# Fitting an antibody to aminoalkylphosphonate N-acetyltransferase

This site on bacterial aminoalkylphosphonate N-acetyltransferase mixes hydrophobic side chains with acids, bases and exposed loop backbone. Covering a greasy patch is usually favorable, but it also strips water from nearby polar groups, which then need new partners. An antibody Fv has to meet both demands with one set of loops.

Target sequence: MNIRPARAEDSFSLTALLNELGYGDTESFMARRLQQLVADPDELLIVAEDQQSVLGFLSLHFIPQLALAGDFARISYFCVAEGARSKGLGQQLLQYAEQQARKRGCDRMEVHCNEKRIKANQFYARENYLESPRYRIKSLLA

Starting Fv: VH: EVQLVESGGGLVQPGGSLRLSCAASGFDFDDYKMHWVRQAPGKGLEWVASINPYVDITYYADSVKGRFTISADTSKNTAYLQMNSLRAEDTAVYYCARSFIWSLLYWGQGTLVTVSS VL: DIQMTQSPSSLSASVGDRVTITCRASQRVYDNAFLAWYQQKPGKAPKLLIYSASRLQSGVPSRFSGSRSGTDFTLTISSLQPEDFATYYCQQADVYGRLTFGQGTKVEIK

Folding the sequences together gives this model.
């Protein structure tokens, strides 16, 4: 099992994993978006690969802070394929991302996880992520 | 032990309706997609529909789109296939199956649907 | 839109023979995860043999193997046994998890 940066050839697999996470409308832009993210020094997109099968990914965004010396490292999207979740791929992806965030000098890891995602929240609790204040959104779409 | 048990098959007239059920046990129902796959007598396998109960997203084969509806009741660990406007070419054994890494690991025994006058 | 072309449609073989079944996808496939092989005996549901193109499902005998070269996917039975006389299907998934099966290969006793 190999954890590595994403590359252009991963477009199909990332589209499929995002669909499992509930993002089913990404196919039309995934190749272009992947090129953007791979080239962006403030983004880290990693995949878990086992024998030429991409079975998981973690998308990390580094965010400068006005009031803190280190950047935040935010998990934007994180998915492990069904049937592969018992293999510890989630923990391995997360540990790799945390190591990269420490190497970069980040202050903290953060993730916004809907409270209805019971198993995902249990995973983060086991990984020593603490609950934080409410997250709020407003749509800017017409 | 993972088990999938289909029910609801039978004889129906063209234009009629049937609802198939797939009772699941032995796994966390929300963690896996459920599929319906059919096999006409003497023919190969044809994928019909899928549901991801975690995010309530469904997909359909073109041959059934607009006529069939897949659904899930997570409180009952049951997937359903509502089949409307049935045609003779819908005659088949209908299997439910649980996904595994974009494949189908566990299958039910199948339930026969016959669409005939 | 992905189509699977499976060949041959049938074959006759003797116990002990090496059997090879091929599927070709209509489009290039970048990832093994989306490819599978199934065995089906009369009156029974299909059984998963190979997932992710080459990975042997638990409980499946080691005489079964799968491989991929580009859009070509091969199921091999190294030494055919009496219980292997069945129909075999390949399968591919798309990015939405929609499945396409090959038309099947019936393996018969010679």
């Amino acid at each position: 099992m190999n954890i590595r940066p994403a590359r252009a050839e991963d477009s199909f697999s990332l589209t499929a994993l995002l669909n499992e996470l509930g993002y089913g409308d990404t196919e039309s832009f995934m190749a272009r978006r992947l090129q953007q993210l791979v080239a962006d020094p403030d983004e880290l997109l990693i995949v878990a690969e086992d024998q030429q099968s991409v079975l998981g990914f973690l998308s990390l965004h580094f965010i400068p802070q006005l009031a803190l010396a280190g950047d935040f490292a935010r998990i934007s999207y994180f998915c492990v394929a069904e049937g592969a979740r018992s293999k510890g791929l989630g923990q391995q992806l997360l540990q790799y991302a945390e190591q990269q965030a420490r190497k970069r000098g980040c202050d903290r890891m953060e993730v916004h996880c809907n409270e209805k995602r019971i198993k995902a929240n249990q995973f983060y609790a086991r990984e020593n992520y603490l609950e934080s204040p409410r997250y709020r959104i407003k749509s800017l779409l017409a | 032990e993972v088990q999938l048990v289909e029910s609801g098959g039978g004889l129906v007239q063209p234009g009629g309706s049937l609802r198939l059920s797939c009772a699941a046990s032995g796994f966390d129902f929300d963690d896996y997609k459920m599929h319906w796959v059919r096999q006409a007598p003497g023919k190969g396998l044809e994928w019909v529909a899928s549901i991801n109960p975690y995010v309530d997203i469904t997909y359909y084969a073109d041959s059934v789109k607009g006529r069939f509806t897949i659904s899930a009741d997570t409180s009952k660990n049951t997937a359903y296939l509502q089949m409307n406007s049935l045609r003779a070419e819908d005659t088949a054994v209908y299997y439910c199956a649980r996904s595994f890494i974009w494949s189908l690991l566990y299958w039910g025994q199948g339930t026969l649907v016959t669409v005939s006058s | 839109d992905i189509q699977m072309t499976q060949s041959p449609s049938s074959l006759s073989a003797s116990v002990g023979d090496r059997v090879t079944i091929t599927c070709r996808a209509s489009q290039r496939v970048y990832d093994n995860a989306f490819l599978a092989w199934y065995q089906q005996k009369p009156g029974k549901a299909p059984k998963l043999l190979i997932y992710s193109a080459s990975r042997l499902q638990s409980g499946v005998p080691s005489r079964f193997s799968g491989s991929r070269s580009g859009t070509d996917f091969t199921l091999t039975i190294s030494s055919l046994q009496p219980e292997d006389f069945a129909t075999y299907y390949c399968q591919q998934a798309d990015v939405y998890g929609r499945l396409t099966f090959g038309q099947g290969t019936k393996v018969e006793i010679k």

All structures and binding outcomes here are computed predictions, not measurements. Each mutant is compared with the parent sequence, meaning the best design up to that point. Antibody residues are marked heavy or light and numbered sequentially along each chain.

In the starting model, heavy Trp102, light Phe34 and light Val95 gather around target Ala16 on a helix. Heavy Asp28 and Asp31 pair with target Lys119, while heavy Lys33, Ser99 and Ile101 meet target Glu82.

## 1. Heavy Y32F with light R55K

True or false: this mutant binds less well than the parent sequence.

Prediction: False; it binds about as well, and neither edit is kept.

Heavy Tyr32 only grazes target Glu82 and Gly83, whereas phenylalanine rests against Glu82. Light Lys55 preserves arginine's salt bridge to target Asp50 but loses the hydrogen bond to Gln51. The similar side chains appear to do much the same job.

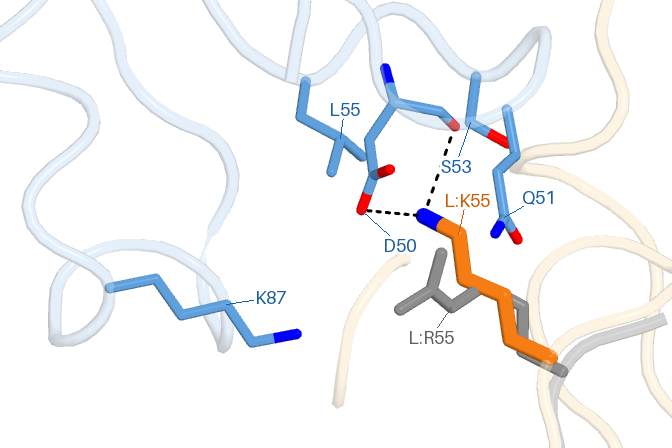
Light R55K, with the old side chain in gray, the new one in orange, and target residues including Asp50 and Gln51 in blue. Each close-up shows one of several predicted models, with close polar atoms joined by dashes; a bond that most other predictions lack is treated as absent in the text.

## 2. Heavy S99N with light S52L/R55T

Do these edits weaken or strengthen binding?

Prediction: Neither; binding is about level, and the parent sequence stays.

Heavy Asn99 hydrogen-bonds to target Glu82, as serine does, and light Leu52 just brushes target Ser53 and Leu55. Light Thr55 gives up the salt bridge to target Asp50 and the hydrogen bond to Gln51. It also removes a positive charge near target Lys87, which may offset the loss.

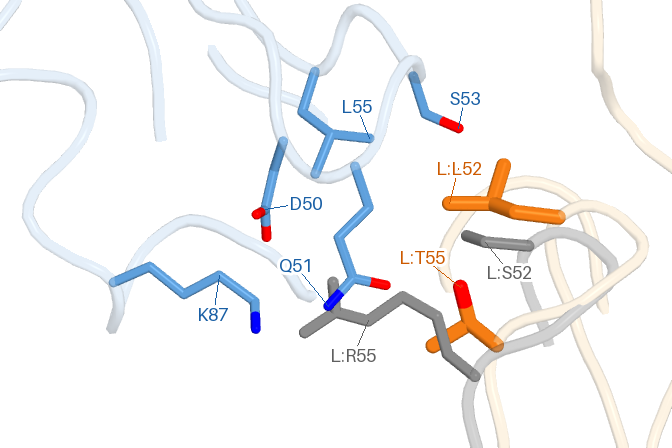
Light R55T and S52L beside target Asp50, Gln51, Ser53, Leu55 and Lys87.

## 3. Heavy K33M

Should heavy K33M count as a gain-of-binding mutant?

Prediction: No, it loses a great deal of binding and is discarded.

Heavy Lys33 forms a salt bridge with target Glu20, lies against Glu82 and hydrogen-bonds to it through the backbone. The mutant cannot be placed reliably on the target, so its contacts are unknown. Plausibly, a nonpolar side chain is a poor neighbor for two carboxylates.

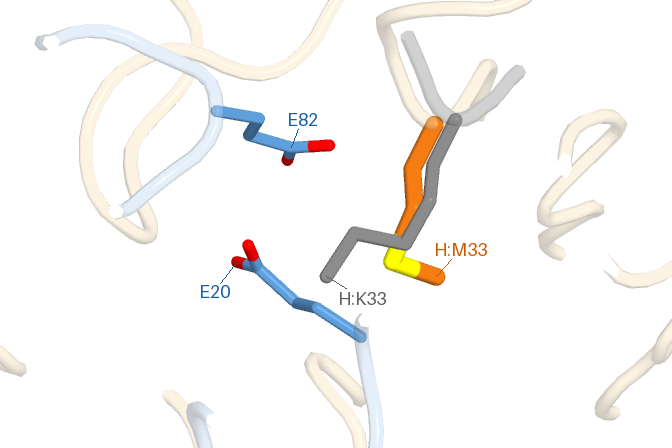
Heavy K33M with target Glu20 and Glu82.

## 4. Heavy Y32S/S99N

Is the heavy Y32S/S99N version a better binder than the parent sequence?

Prediction: Yes, it is better, and both edits carry forward.

Heavy Ser32 replaces tyrosine's glancing contact with a hydrogen bond to target Glu82, and heavy Asn99 maintains its position's bond to that acid. Heavy Ile101 gains contact with target Ala84, while heavy Lys33 stops packing against Glu82. An extra partner for the glutamate may explain the gain, though neither edit is tested alone.

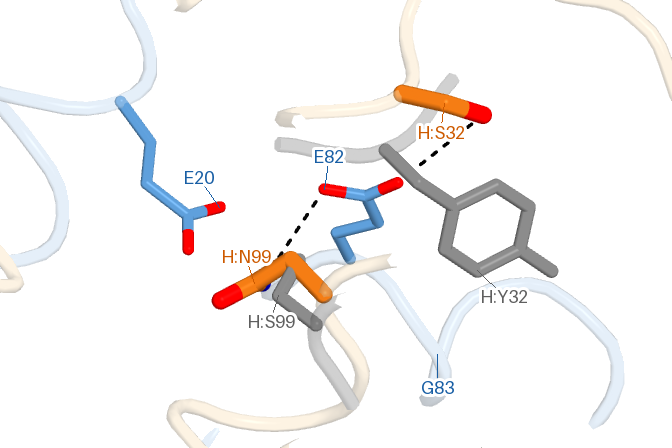
Heavy Y32S/S99N near target Glu20, Glu82 and Gly83.

## 5. Light F34D/S52P

Is binding worse or better with light F34D/S52P?

Prediction: Far worse, so both edits are dropped.

Light Phe34 covers target Phe12, Ser13 and Ala16. Aspartate exchanges all of that for a hydrogen bond to target Ser53, and several heavy-chain contacts also disappear. Light Pro52, like serine, hardly meets the target. Putting a charge where a ring covers hydrophobic surface is the likely cost, although proline could also distort its loop.

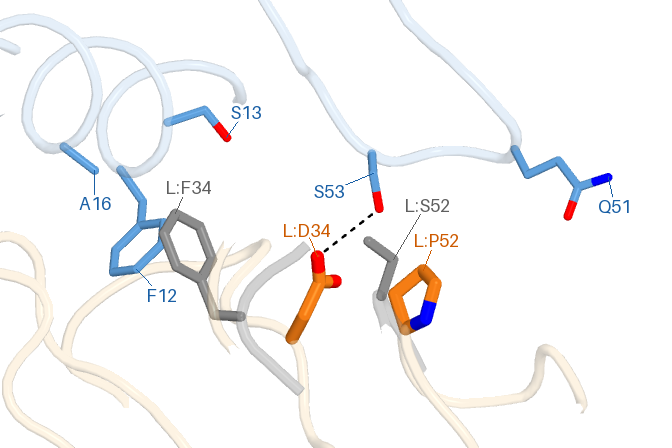
Light F34D/S52P with target Phe12, Ser13, Ala16 and Ser53.

## 6. Heavy R98A with light S52I

Judge this mutant: does binding drop?

Prediction: Yes, it drops, and the parent sequence stands.

In the parent sequence, heavy Arg98 makes a salt bridge to target Glu82; alanine makes no lasting contact. Light Ile52 reaches target Leu55, but light Asn32 loses its hold on target Gln51 and Gln52. Either loss could outweigh the added hydrophobic contact.

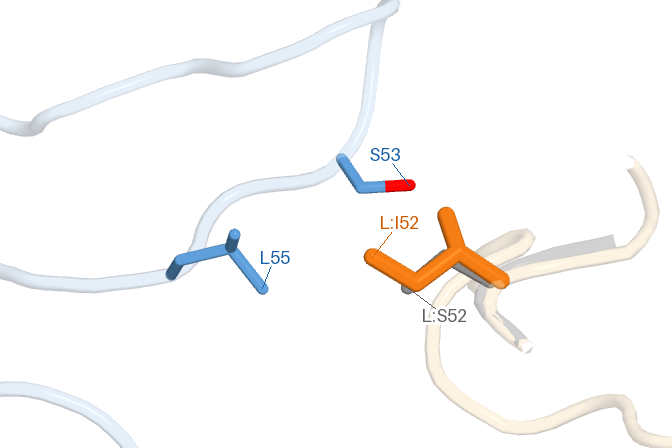
Light S52I beside target Ser53 and Leu55.

## 7. Light Y30R/S52L/Y96I

True or false: with these edits, the antibody binds less well than the parent sequence.

Prediction: True, it binds less well, and the edits are left behind.

Light Tyr30 leans on target Phe12, whereas arginine finds no stable partner. Light Ile96 touches target Asn19 but cannot reproduce tyrosine's hydrogen bond to Glu27, and light Leu52 remains peripheral. Light Asp31 and Asn32 also lose contacts, so the penalty may be spread over several positions.

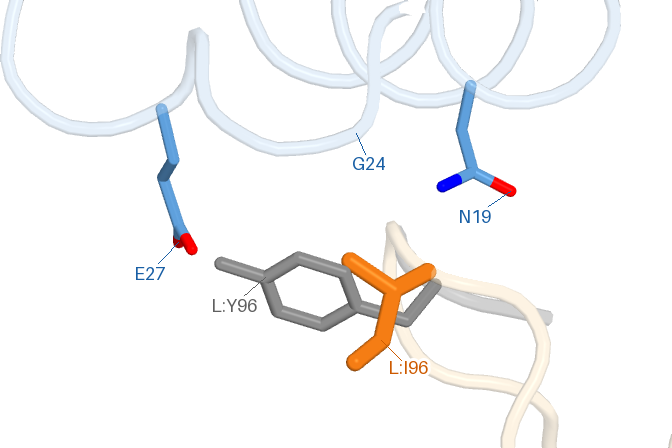
Light Y96I among target Asn19, Gly24 and Glu27.

## 8. Heavy K33T

Does heavy K33T weaken or strengthen binding?

Prediction: It strengthens binding and joins the parent sequence.

By this stage, heavy Lys33 offers only a backbone hydrogen bond to target Glu82. Threonine keeps it and adds another through its hydroxyl. Nearby, heavy Asn52 gains a bond to target Glu82, and heavy Asn99 one to target Glu20.

Set beside methionine's result in an earlier parent sequence, this suggests that the position needs a hydrogen-bond donor more than a charge. A short one may also let its neighbors approach the acids.

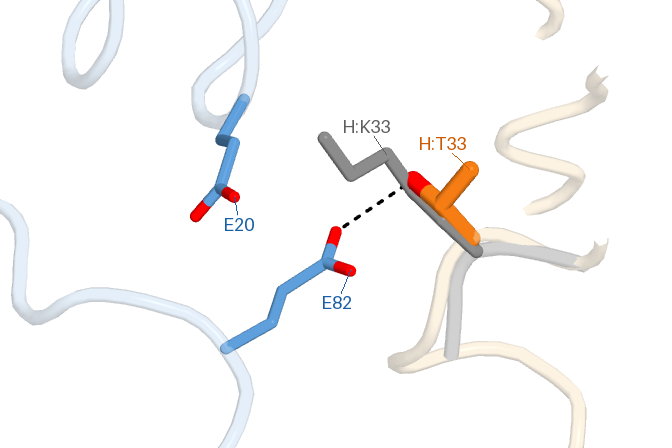
Heavy K33T with target Glu20 and Glu82.

## 9. Light D31S

Does light D31S qualify as a gain-of-binding mutant?

Prediction: No, it is roughly neutral and is not kept.

Light Asp31 hydrogen-bonds to target Ser13 and the backbone of Val54, and rests on Ser53. Serine only skims this surface, and light Asn32 loses hydrogen bonds too. The contacts do not explain why so little changes overall.

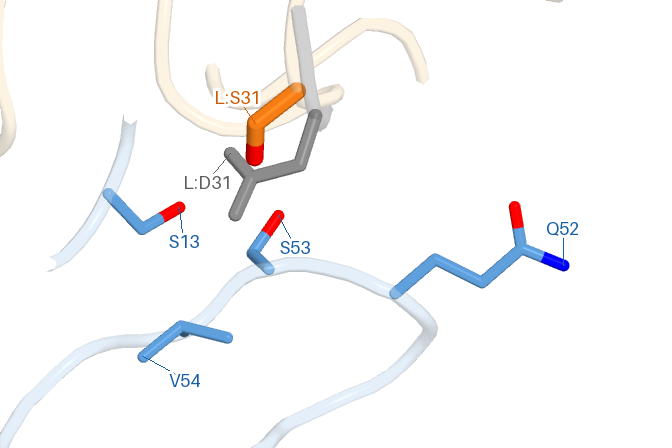
Light D31S near target Ser13, Gln52, Ser53 and Val54.

## 10. Heavy Y54W/F100L with light A93S

Is this mutant a better binder than the parent sequence?

Prediction: No, it is poorer and is set aside.

Heavy Trp54 still lies against target Arg117 but lacks tyrosine's hydrogen bond to its backbone. Heavy Leu100 keeps contact with target Gly83, while light Ser93 loses alanine's faint touch on target Phe12. The bonds from heavy Asn52 to target Glu82 and heavy Asn99 to target Glu20 also vanish. A disturbed polar network may be responsible, but no single edit can be blamed.

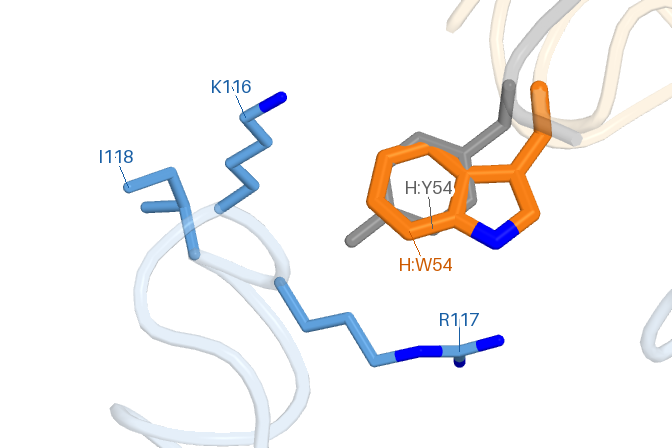
Heavy Y54W beside target Lys116, Arg117 and Ile118.

## 11. Light Y30H/Y96H

Is binding worse or better with light Y30H/Y96H?

Prediction: Neither; it is essentially unchanged, and both tyrosines stay.

Light His30 loses tyrosine's contact with target Phe12. Light His96 retains a backbone hydrogen bond to target Asn19 and trades the Glu27 contacts for a bond to the backbone of target Gly24. This edge of the site seems to offer alternative polar partners.

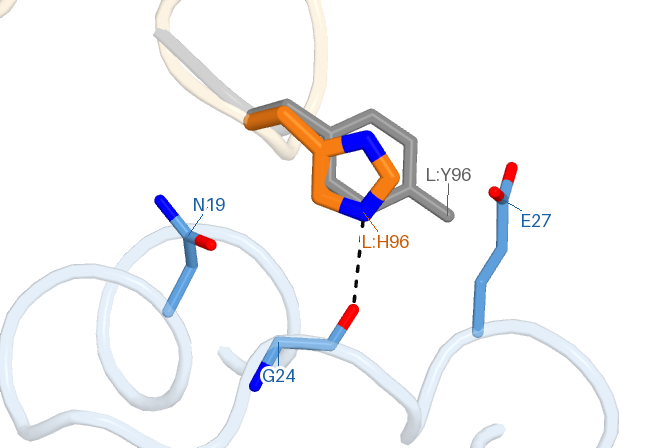
Light Y96H among target Asn19, Gly24 and Glu27.

## 12. Light A33S

Consider light A33S: does binding fall?

Prediction: No, it holds about steady, and the parent sequence is retained.

Light Ala33 meets target Ser53 through packing and a backbone hydrogen bond; serine uses a side-chain hydrogen bond instead. It looks like an even exchange, although heavy Tyr54 also loses its bond to target Arg117.

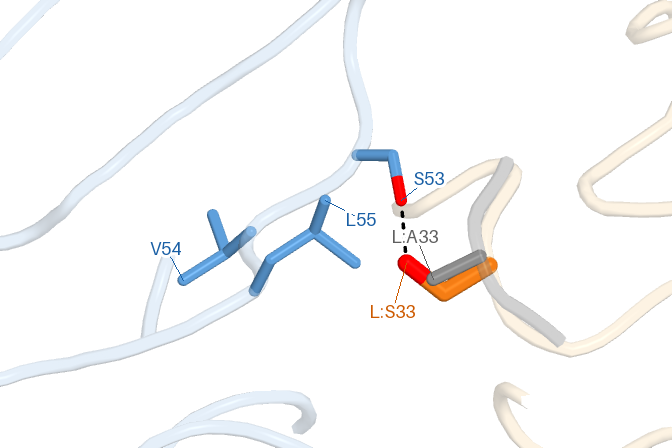
Light A33S next to target Ser53, Val54 and Leu55.

## 13. Light A33S/L35F/Y96R

True or false: this mutant no longer binds as well as the parent sequence.

Prediction: False; it binds better, and all three edits carry forward.

Light Arg96 keeps the backbone bond to target Asn19 and leaves Glu27 for a salt bridge with Asp25 and a bond to the Gly24 backbone. Light Ser33 again bonds to target Ser53. Light Phe35, like leucine, has no consistent target contact, yet its loop rearranges its partners: light Val29 takes over target Phe12 as light Tyr30 moves to target Glu9.

Since light A33S alone is neutral, the gain may come from arginine complementing an acidic loop, phenylalanine acting indirectly, or the combination.

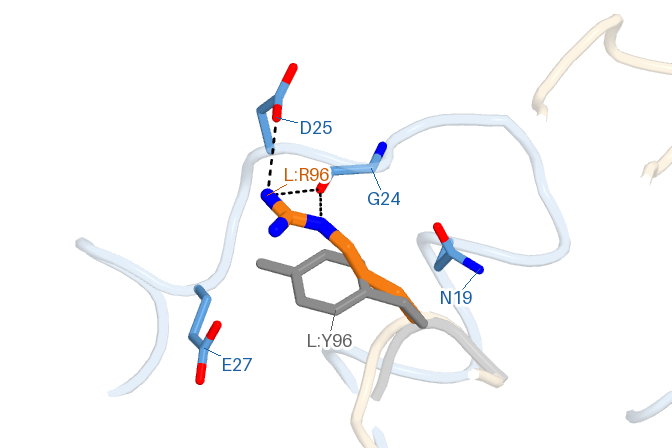
Light Y96R with target Asn19, Gly24, Asp25 and Glu27.

## 14. Light Y30A/R96W

Does light Y30A/R96W weaken or strengthen binding?

Prediction: Neither; it stays about the same, and the edits are not adopted.

Light Ala30 gives up tyrosine's hydrogen bonds to target Arg7, Glu49 and Gln52, and its packing against Glu9. Light Trp96 loses the salt bridge to target Asp25 but keeps the Asn19 and Gly24 bonds and settles against Glu27. Light Val95 regains target Ala16. New packing may compensate, so neither the tyrosine nor the salt bridge looks indispensable.

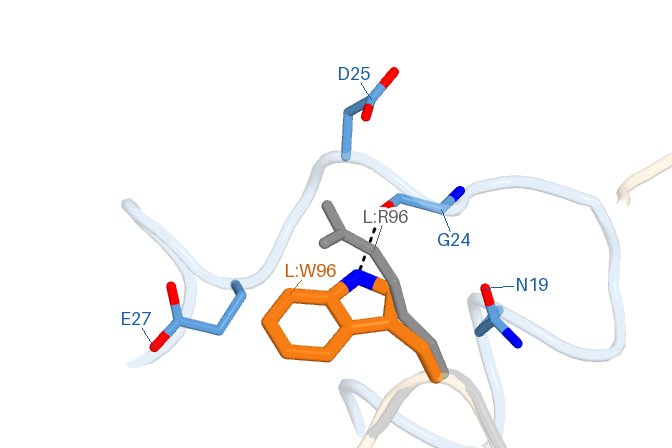
Light R96W with target Asn19, Gly24, Asp25 and Glu27.

## 15. Light R55Y

Should light R55Y be considered a gain-of-binding mutant?

Prediction: No, it loses binding, so arginine stays.

The salt bridge from light Arg55 to target Asp50 becomes a hydrogen bond. Lost charge is unlikely to be the whole story, because threonine is tolerated here in mutant 2. The bulky ring may shift the interface: heavy Ile101 loses target Leu55, and light Val29 loses target Phe12.

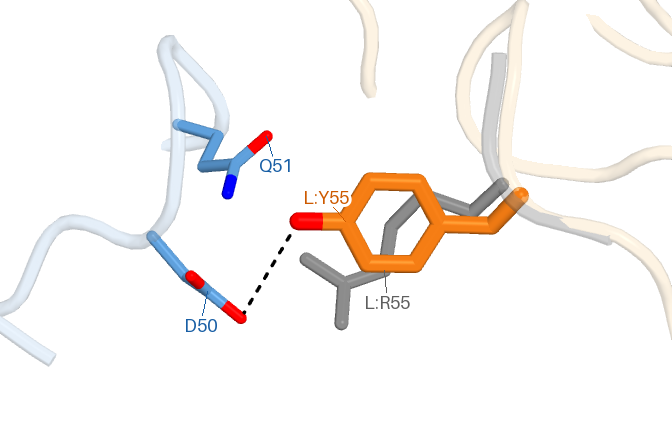
Light R55Y beside target Asp50 and Gln51.

## 16. Heavy F100Y

Does heavy F100Y make a better binder than the parent sequence?

Prediction: No, the two are on par, and phenylalanine remains.

Both rings lie against target Gly83, where the absence of a side chain leaves the backbone accessible. The added hydroxyl finds no target partner, which probably explains the tie.

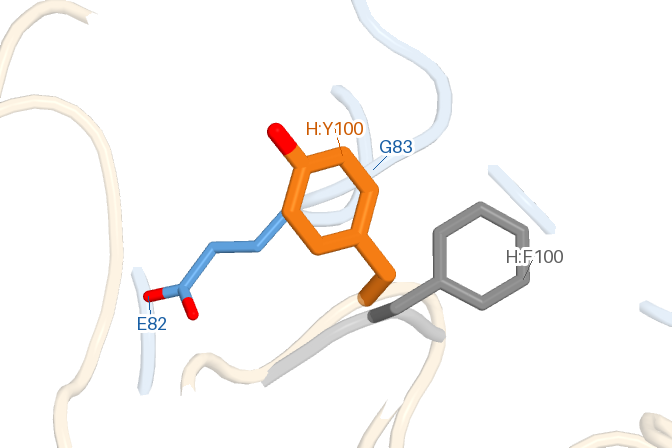
Heavy F100Y near target Glu82 and Gly83.

## What this target wants

The best design is mutant 13, which carries heavy Y32S/K33T/S99N and light A33S/L35F/Y96R. It is predicted to bind far better than the starting Fv, and its interface is modelled with confidence.

Final Fv: VH: EVQLVESGGGLVQPGGSLRLSCAASGFDFDDSTMHWVRQAPGKGLEWVASINPYVDITYYADSVKGRFTISADTSKNTAYLQMNSLRAEDTAVYYCARNFIWSLLYWGQGTLVTVSS VL: DIQMTQSPSSLSASVGDRVTITCRASQRVYDNSFFAWYQQKPGKAPKLLIYSASRLQSGVPSRFSGSRSGTDFTLTISSLQPEDFATYYCQQADVRGRLTFGQGTKVEIK

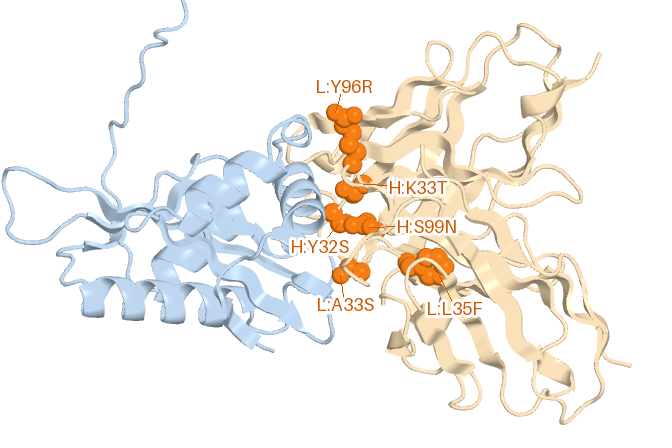
The final complex, with the target in pale blue, the antibody in pale orange, and side chains that differ from the start as orange spheres.

Around target Glu82 and Glu20, the predictions favor compact hydrogen-bond donors: heavy Ser32, Thr33, Asn52 and Asn99. They also support keeping heavy Arg98 and Tyr54, though each is only replaced alongside other edits.

Hydrophobic side chains carry the modelled packing. Light Phe34, light Val95 and heavy Trp102 cover the target helix bearing Phe12 and Ala16, while heavy Ile101 and a ring at heavy 100 cover target Gly83. Heavy Asp28 and Asp31 supply acids for target Lys119. Of these positions, only light 34 and heavy 100 are probed by edits.

The margins are more forgiving. At light 96, the predictions favor a large side chain that can donate a hydrogen bond to the target's acidic loop. Arginine or lysine at light 55 complements target Asp50, and light 30, 31 and 33 each tolerate some substitution.

The predictions argue against methionine at heavy 33 and tyrosine at light 55. Less directly, they warn against light F34D/S52P, isoleucine at light 96, and combinations that strip partners from the two target glutamates.